Side-chain swaps in a nanobody against ferrous iron transport protein A

Target, ferrous iron transport protein A from the TACK group: MEAVSLDSVREGARVTVLQINGDGWVRRLYQMGVLPGSKLEVVFNRGFGPLIVRVGDTEISIGRGIARKILVRVDES

Starting nanobody, numbered sequentially along the chain: EVQLQASGGGLVQAGGSLRLSCAASGSGFTVNSWAWYRQSPGKERELVAKSAYGSTTYADSVKGRFTISNDAAKNTVDLQMNSLKPEDTAVYYCNANIYFRGFPIQPLQNVWGQGTQVTVSS

Here is the predicted structure of the unmutated complex.
Amino acid sequence: MEAVSLDSVREGARVTVLQINGDGWVRRLYQMGVLPGSKLEVVFNRGFGPLIVRVGDTEISIGRGIARKILVRVDES
Amino acid sequence: EVQLQASGGGLVQAGGSLRLSCAASGSGFTVNSWAWYRQSPGKERELVAKSAYGSTTYADSVKGRFTISNDAAKNTVDLQMNSLKPEDTAVYYCNANIYFRGFPIQPLQNVWGQGTQVTVSS
């Protein structure tokens, strides 16, 4: 499957994190469980404002600027 | 700090109606979802109604009688309770799941209001 940025992923999709571009917030993402190999569900994405993603049992708000730098693969279900 | 204030409880006869309201106060936050829970003596707290992501969920025991609604401009959620039964007697709690604007990575947080007593007499 093609790599896409997280901010472009539709609500309801499940994705696997491929890489995170940048280093100003990587530690925070890792603390939240967002790192290469992580499984995420995109719970809320209206094309503006932050995304809401689920990582395990936790929902996380991620700003669009950061989401744009997270490359993911959309998982087939 | 974000605080929830619930109101509208009280004593009502069976078959009557009550409207509970809950307001969130504070600055710089967005409410992601709202819920109402209730707890009767000797029982666990149970979900009554939830509004999240454009949809609503109700406990089976209240479907068709209770309606949750929210006003994003006022940061309020209401619970309209119709056809009340003695079994609806409980302390009702509002809950909001929030995040703060200006923090680009954060877990959503749950905020609870203080309970409001609803008593339905037969």

All structures and outcomes described here were computed, not measured.

Trial 1. Introduced into the starting binder, G102D/F103I improved the predicted affinity. Neither CDR3 position made lasting contact with the target before or after, so contacts did not explain the gain. This variant became the template, the best design so far, on which further swaps were made.

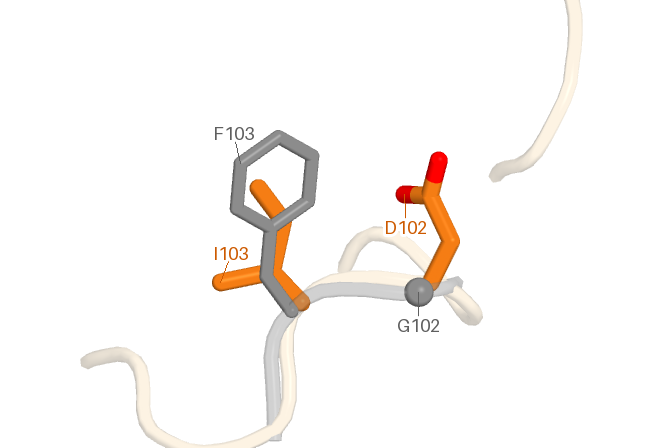
G102D/F103I, with old side chains gray and new ones orange; target residues, blue in close-ups, are too distant to appear. Each close-up shows one of several predicted models, with close polar atoms joined by dashes; the text follows the consensus of the predictions, so the two can differ.

Trial 2. N97D/Q106L was expected to weaken the complex. In CDR3, L106 kept the backbone hydrogen bond to target S61 but lost the glutamine's packing there. N97 had grazed target E59, whereas D97 made no stable contact, perhaps because like charges repel. Neither swap was kept.

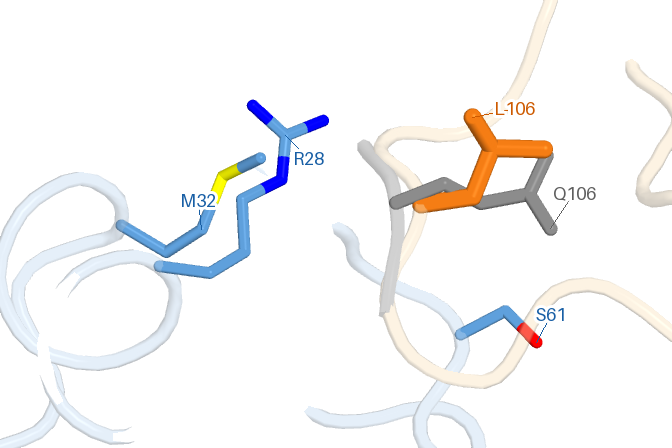
Q106L with target R28, M32 and S61.

Trial 3. In the N97K variant, predicted recognition of the target was better. Where asparagine had only brushed target E59, the longer, positively charged lysine formed a salt bridge, the likely source of the gain. K97 joined the template.

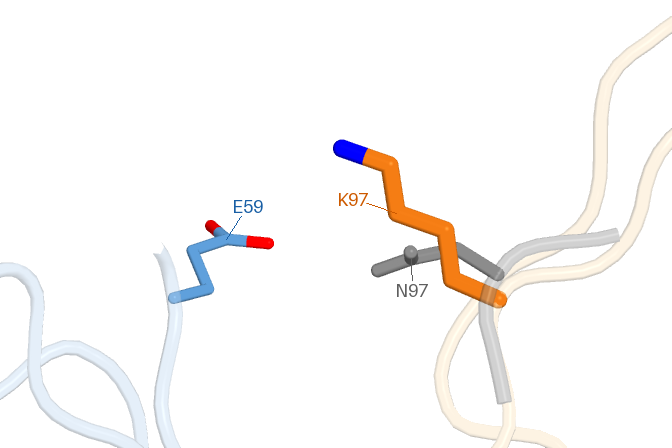
N97K with target E59.

Trial 4. Judged against the template, the N32A/S33T variant's modelled hold was firmer. In CDR1, A32 kept a faint contact with target I52 and lost one with target E59, while residue 33 had no regular partner in either form. These small changes offered no clear explanation. Both swaps were carried forward.

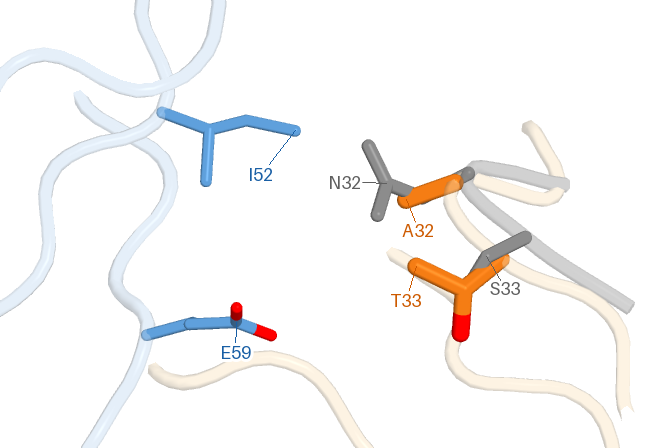
N32A/S33T with target I52 and E59.

Trial 5. Placed in the binder, S55T/F100Y roughly conserved the predicted affinity. Position 55 in CDR2 and position 100 in CDR3 did not engage the target, even with an added methyl and hydroxyl, respectively. The template stood.

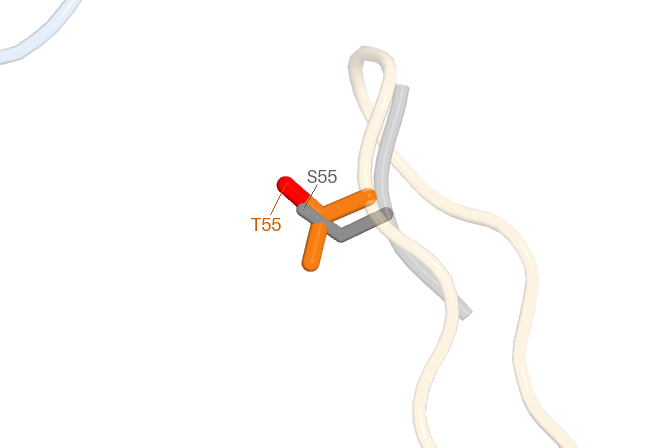
S55T, with no target residue near enough to draw.

Trial 6. N110G was expected to leave the complex essentially unchanged. This CDR3 asparagine had no consistent target contact to lose, and glycine made none. The swap was not adopted.

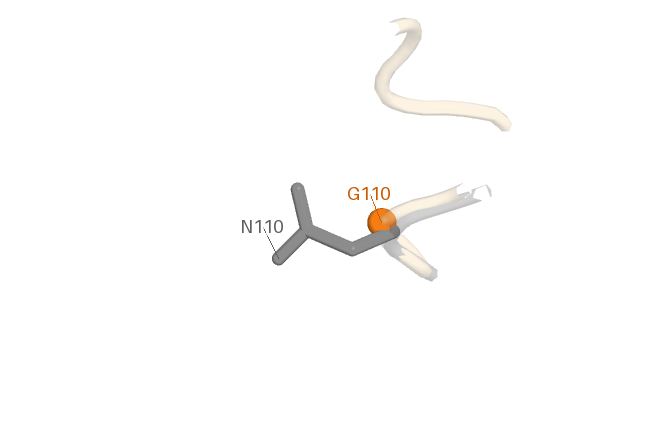
N110G, with no target residue in range.

Trial 7. In the F100Y/N110G variant, predicted recognition was intact. Both CDR3 positions again lacked lasting target contacts, and combining the swaps brought no evident benefit. Neither was kept.

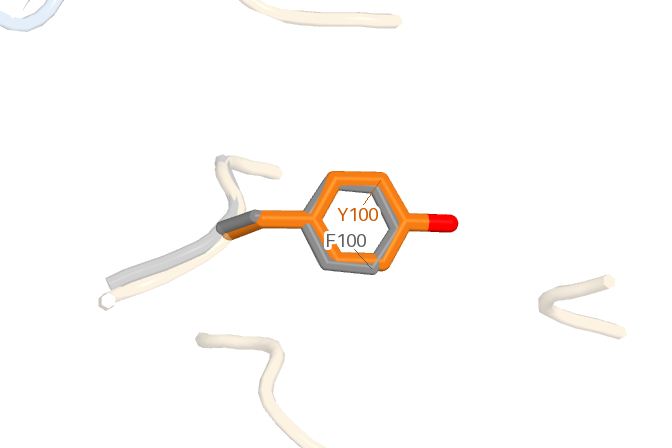
F100Y, with no target residue close enough to show.

Trial 8. Compared with the template, the Y99L/L108P variant's predicted hold was far looser. In CDR3, L99 still lay against target P50 and I52 but traded S61 for F44, which binder A32 also reached. P108 kept its packing and added target I60, yet lost the backbone hydrogen bond to target E59. Proline has no amide hydrogen to donate, a plausible cause, although Y99L may have contributed. The pair was discarded.

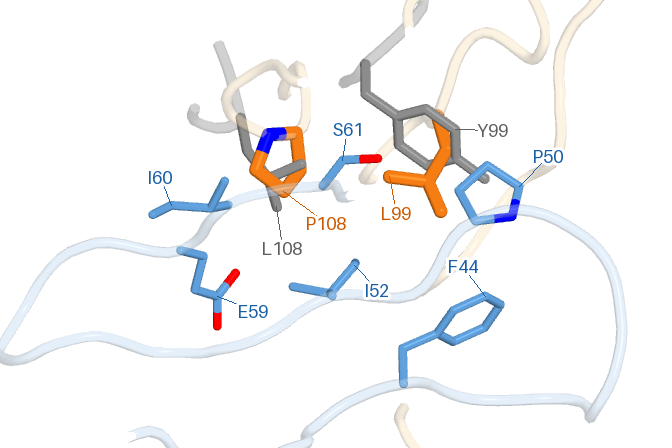
Y99L/L108P with target F44, P50, I52, E59, I60 and S61.

Trial 9. Introduced together, Y53G/I105V compromised the predicted affinity. Y53 in CDR2 had rested against target V43, F44, I52 and E59 and hydrogen-bonded to E59; glycine merely skimmed target F44 and R46. In CDR3, the shorter V105 retained target L29, M32 and I66 but no longer reached W25 or R28. Both swaps probably buried less surface, and neither was kept.

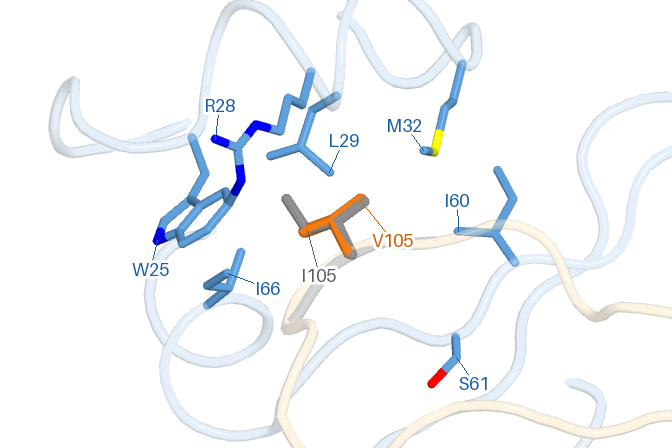
I105V with target W25, R28, L29, M32 and I66 among its neighbours.

Trial 10. Y53R/I105D was expected to weaken the complex greatly. Of the tyrosine's target partners, R53 kept only F44. D105 lost target W25, R28 and M32 and set a charge against the nonpolar L29 and I66, probably a costly place to shed water. Binder D105 and Q106 gained backbone hydrogen bonds to target S61, but binder P104 lost its packing against target W25 and its backbone bond to G63. The template was unchanged.

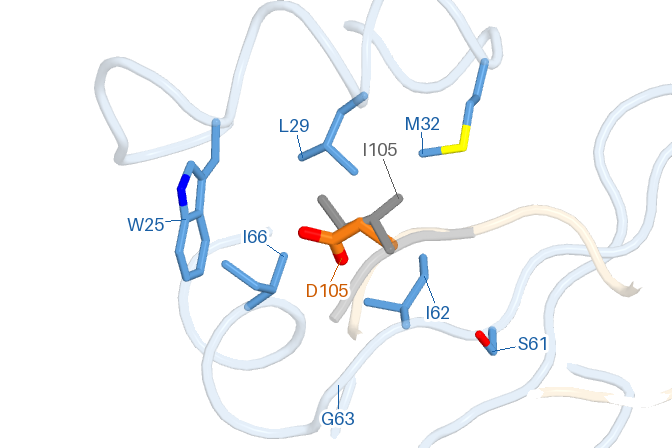
I105D with target W25, L29, M32, S61, I62, G63 and I66.

Trial 11. In the Y99E/L108K variant, predicted recognition was far poorer. Y99 had covered target P50, I52 and S61, and L108 had covered target I52 and E59. The variant could not be placed reliably, so its contacts were unknown. Two charges near the hydrophobic target I52 may have been unfavorable. Both swaps were dropped.

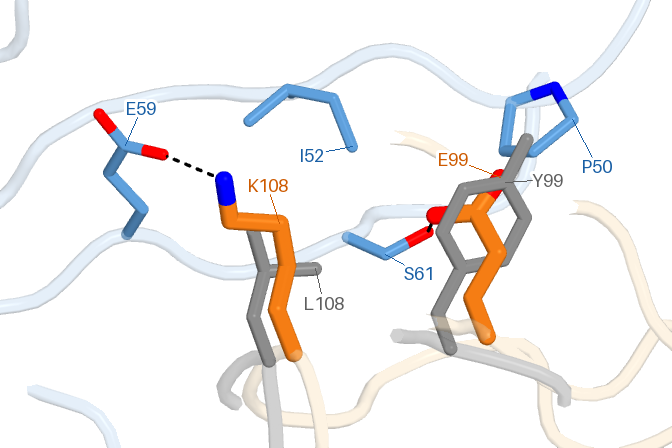
Y99E/L108K with target P50, I52, E59 and S61.

Trial 12. Judged against the template, the Y53F/Y99F variant's computed hold was looser. Both rings kept their packing partners, but F53 lacked the hydrogen bond to target E59. This suggested a role for the Y53 hydroxyl, though the Y99 hydroxyl was removed at the same time. The template kept both tyrosines.

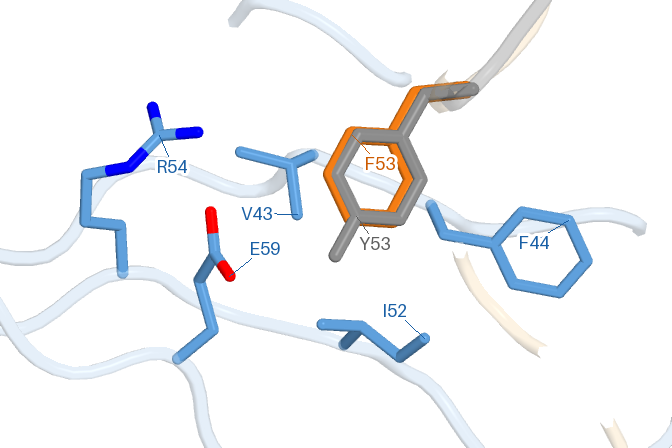
Y53F with target V43, F44, I52, R54 and E59.

Trial 13. Built into the binder, F100R/P107K left the predicted affinity about the same. R100 found no regular partner, while CDR3 position 107 exchanged the target's helical M32 for the strand residue T58. One contact may have offset the other. Neither swap was adopted.

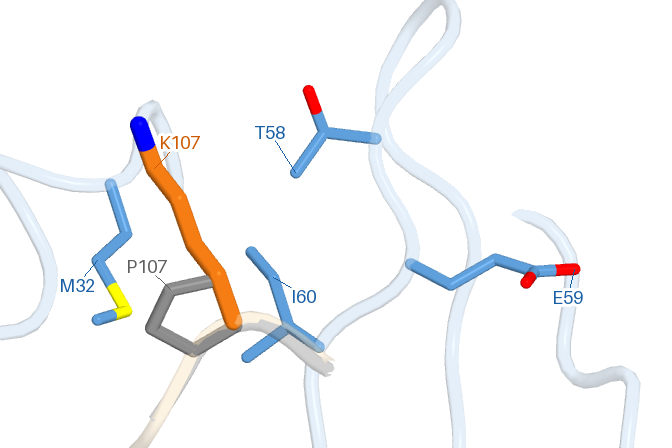
P107K with target M32, T58, E59 and I60.

Trial 14. Q106N/L108Y was expected to weaken the complex severely. Q106 and L108 had paired, backbone to backbone, with S61 and E59 of a target strand. No dependable arrangement emerged for the variant. Tyrosine may have been too bulky for the leucine's place beside target I52, but its effect could not be separated from that of Q106N. The template stood.

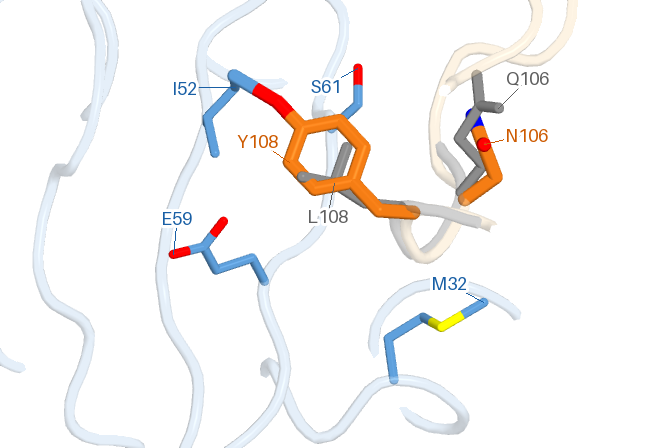
Q106N/L108Y with target M32, I52, E59 and S61.

Trial 15. In the S55T variant, predicted recognition was essentially intact. Neither serine nor threonine engaged the target. Elsewhere, binder P104 lost its contact with target W25 at no apparent cost. The swap was not kept.

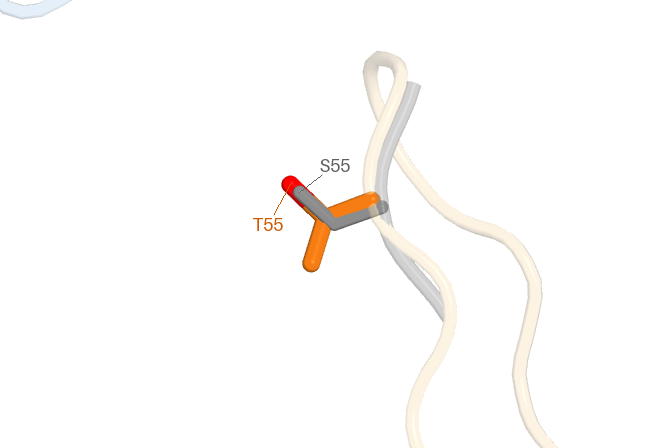
S55T, with the target too distant to draw.

Trial 16. Relative to the template, the P104G/P107H variant's modelled hold was neither clearly firmer nor looser. G104 gave up packing against target W25 and I66 but preserved the backbone bond to G63. H107 kept target M32 and added I60, while binder Q106 gained packing against target S61, and binder L108 against both I60 and S61. These additions may have balanced the loss. The template stayed as it was.

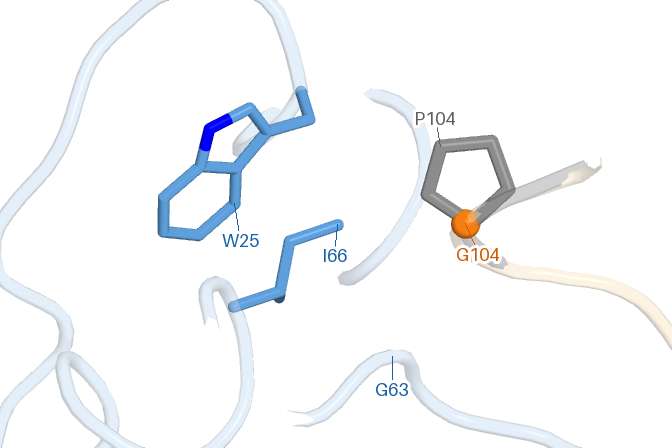
P104G with target W25, G63 and I66.

Trial 17. Introduced into the binder, A32M/Y99T lowered the predicted affinity. The small T99 kept target S61 but lost P50 and I52. M32 settled against target F44 and I52, and binder L108 added target I60. Either this new packing failed to replace the ring's, or methionine carried a cost of its own. Both swaps were dropped.

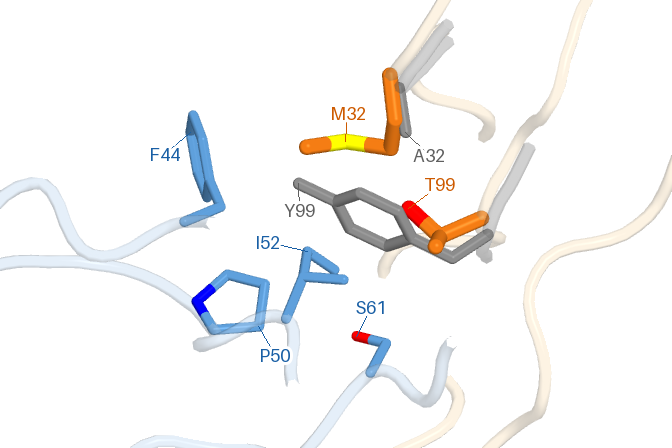
A32M/Y99T with target F44, P50, I52 and S61.

Trial 18. Y53R/P107D was expected to weaken the complex sharply. R53 touched target F44 and made a backbone hydrogen bond to R46, but lost V43, I52 and E59. D107 still met target M32, now placing a charge against a nonpolar side chain. Losing the tyrosine probably mattered, as in trial 10, though neither trial isolated it. The pair was discarded.

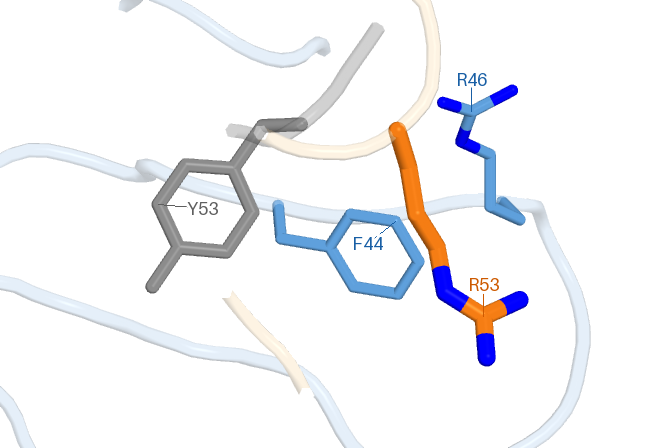
Y53R with target F44 and R46, the old binder overlaid on the new pose.

Trial 19. In the Y53A/L108W variant, predicted recognition was far poorer. Both original residues had packed against target I52 and E59, and the variant's placement was too uncertain to assign contacts. Alanine may have left a gap while tryptophan crowded the same patch. Neither swap was kept.

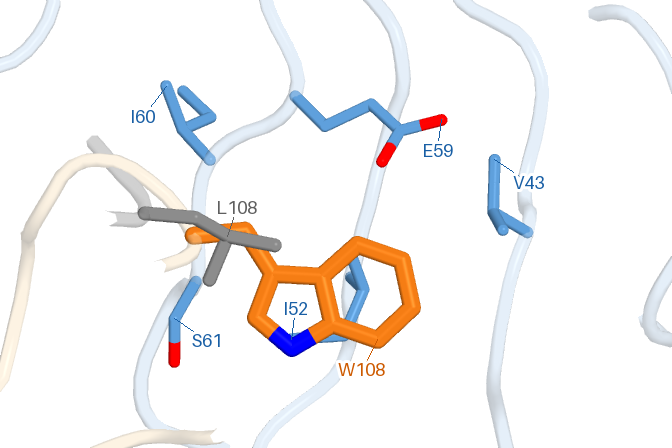
L108W with target V43, I52, E59, I60 and S61.

The best design was the template reached in trial 4, carrying N32A/S33T/N97K/G102D/F103I. Its interface was modelled with confidence, and its predicted binding was far better than that of the starting nanobody.

Final sequence: EVQLQASGGGLVQAGGSLRLSCAASGSGFTVATWAWYRQSPGKERELVAKSAYGSTTYADSVKGRFTISNDAAKNTVDLQMNSLKPEDTAVYYCNAKIYFRDIPIQPLQNVWGQGTQVTVSS

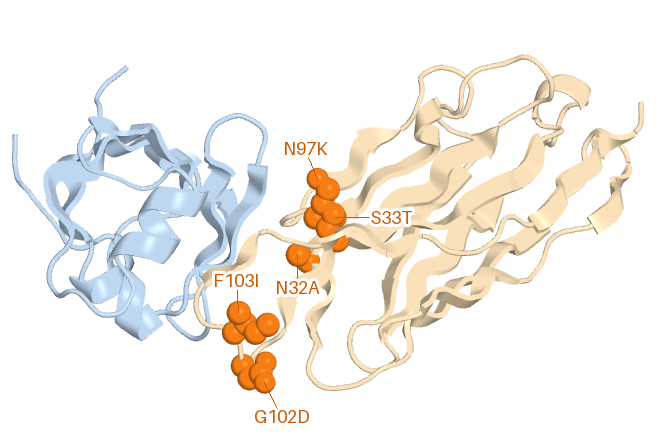
The final complex, with the target pale blue, the binder pale orange and side chains that differ from the start as orange spheres.

Overall, the predictions favored a binder whose CDR3 backbone ran along the target, with positions 104, 106 and 108 hydrogen-bonded to target G63, S61 and E59, respectively. Around this pairing they favored isoleucine at 105 for the largely hydrophobic target patch of W25, R28, L29, M32 and I66, leucine at 108 beside target I52, and tyrosine at 99 over target P50 and I52. Target E59 was best served by a salt bridge from K97, the only gain traced to a single swap, and a hydrogen bond from Y53, whose ring also covered target V43 and F44. The binder pairs A32/T33 and D102/I103 helped for reasons the contacts did not reveal.

Binder positions 55, 100, 104 and 110 tolerated the swaps tried, and 107 accepted lysine or histidine. The predictions disfavored replacing Y53 or Y99, shortening or charging I105, and putting proline, lysine or a large ring at 108. Variants with aspartate at 97 or 107, or without Q106, also fared worse. All these losses came from paired swaps, so each position's share remained an inference.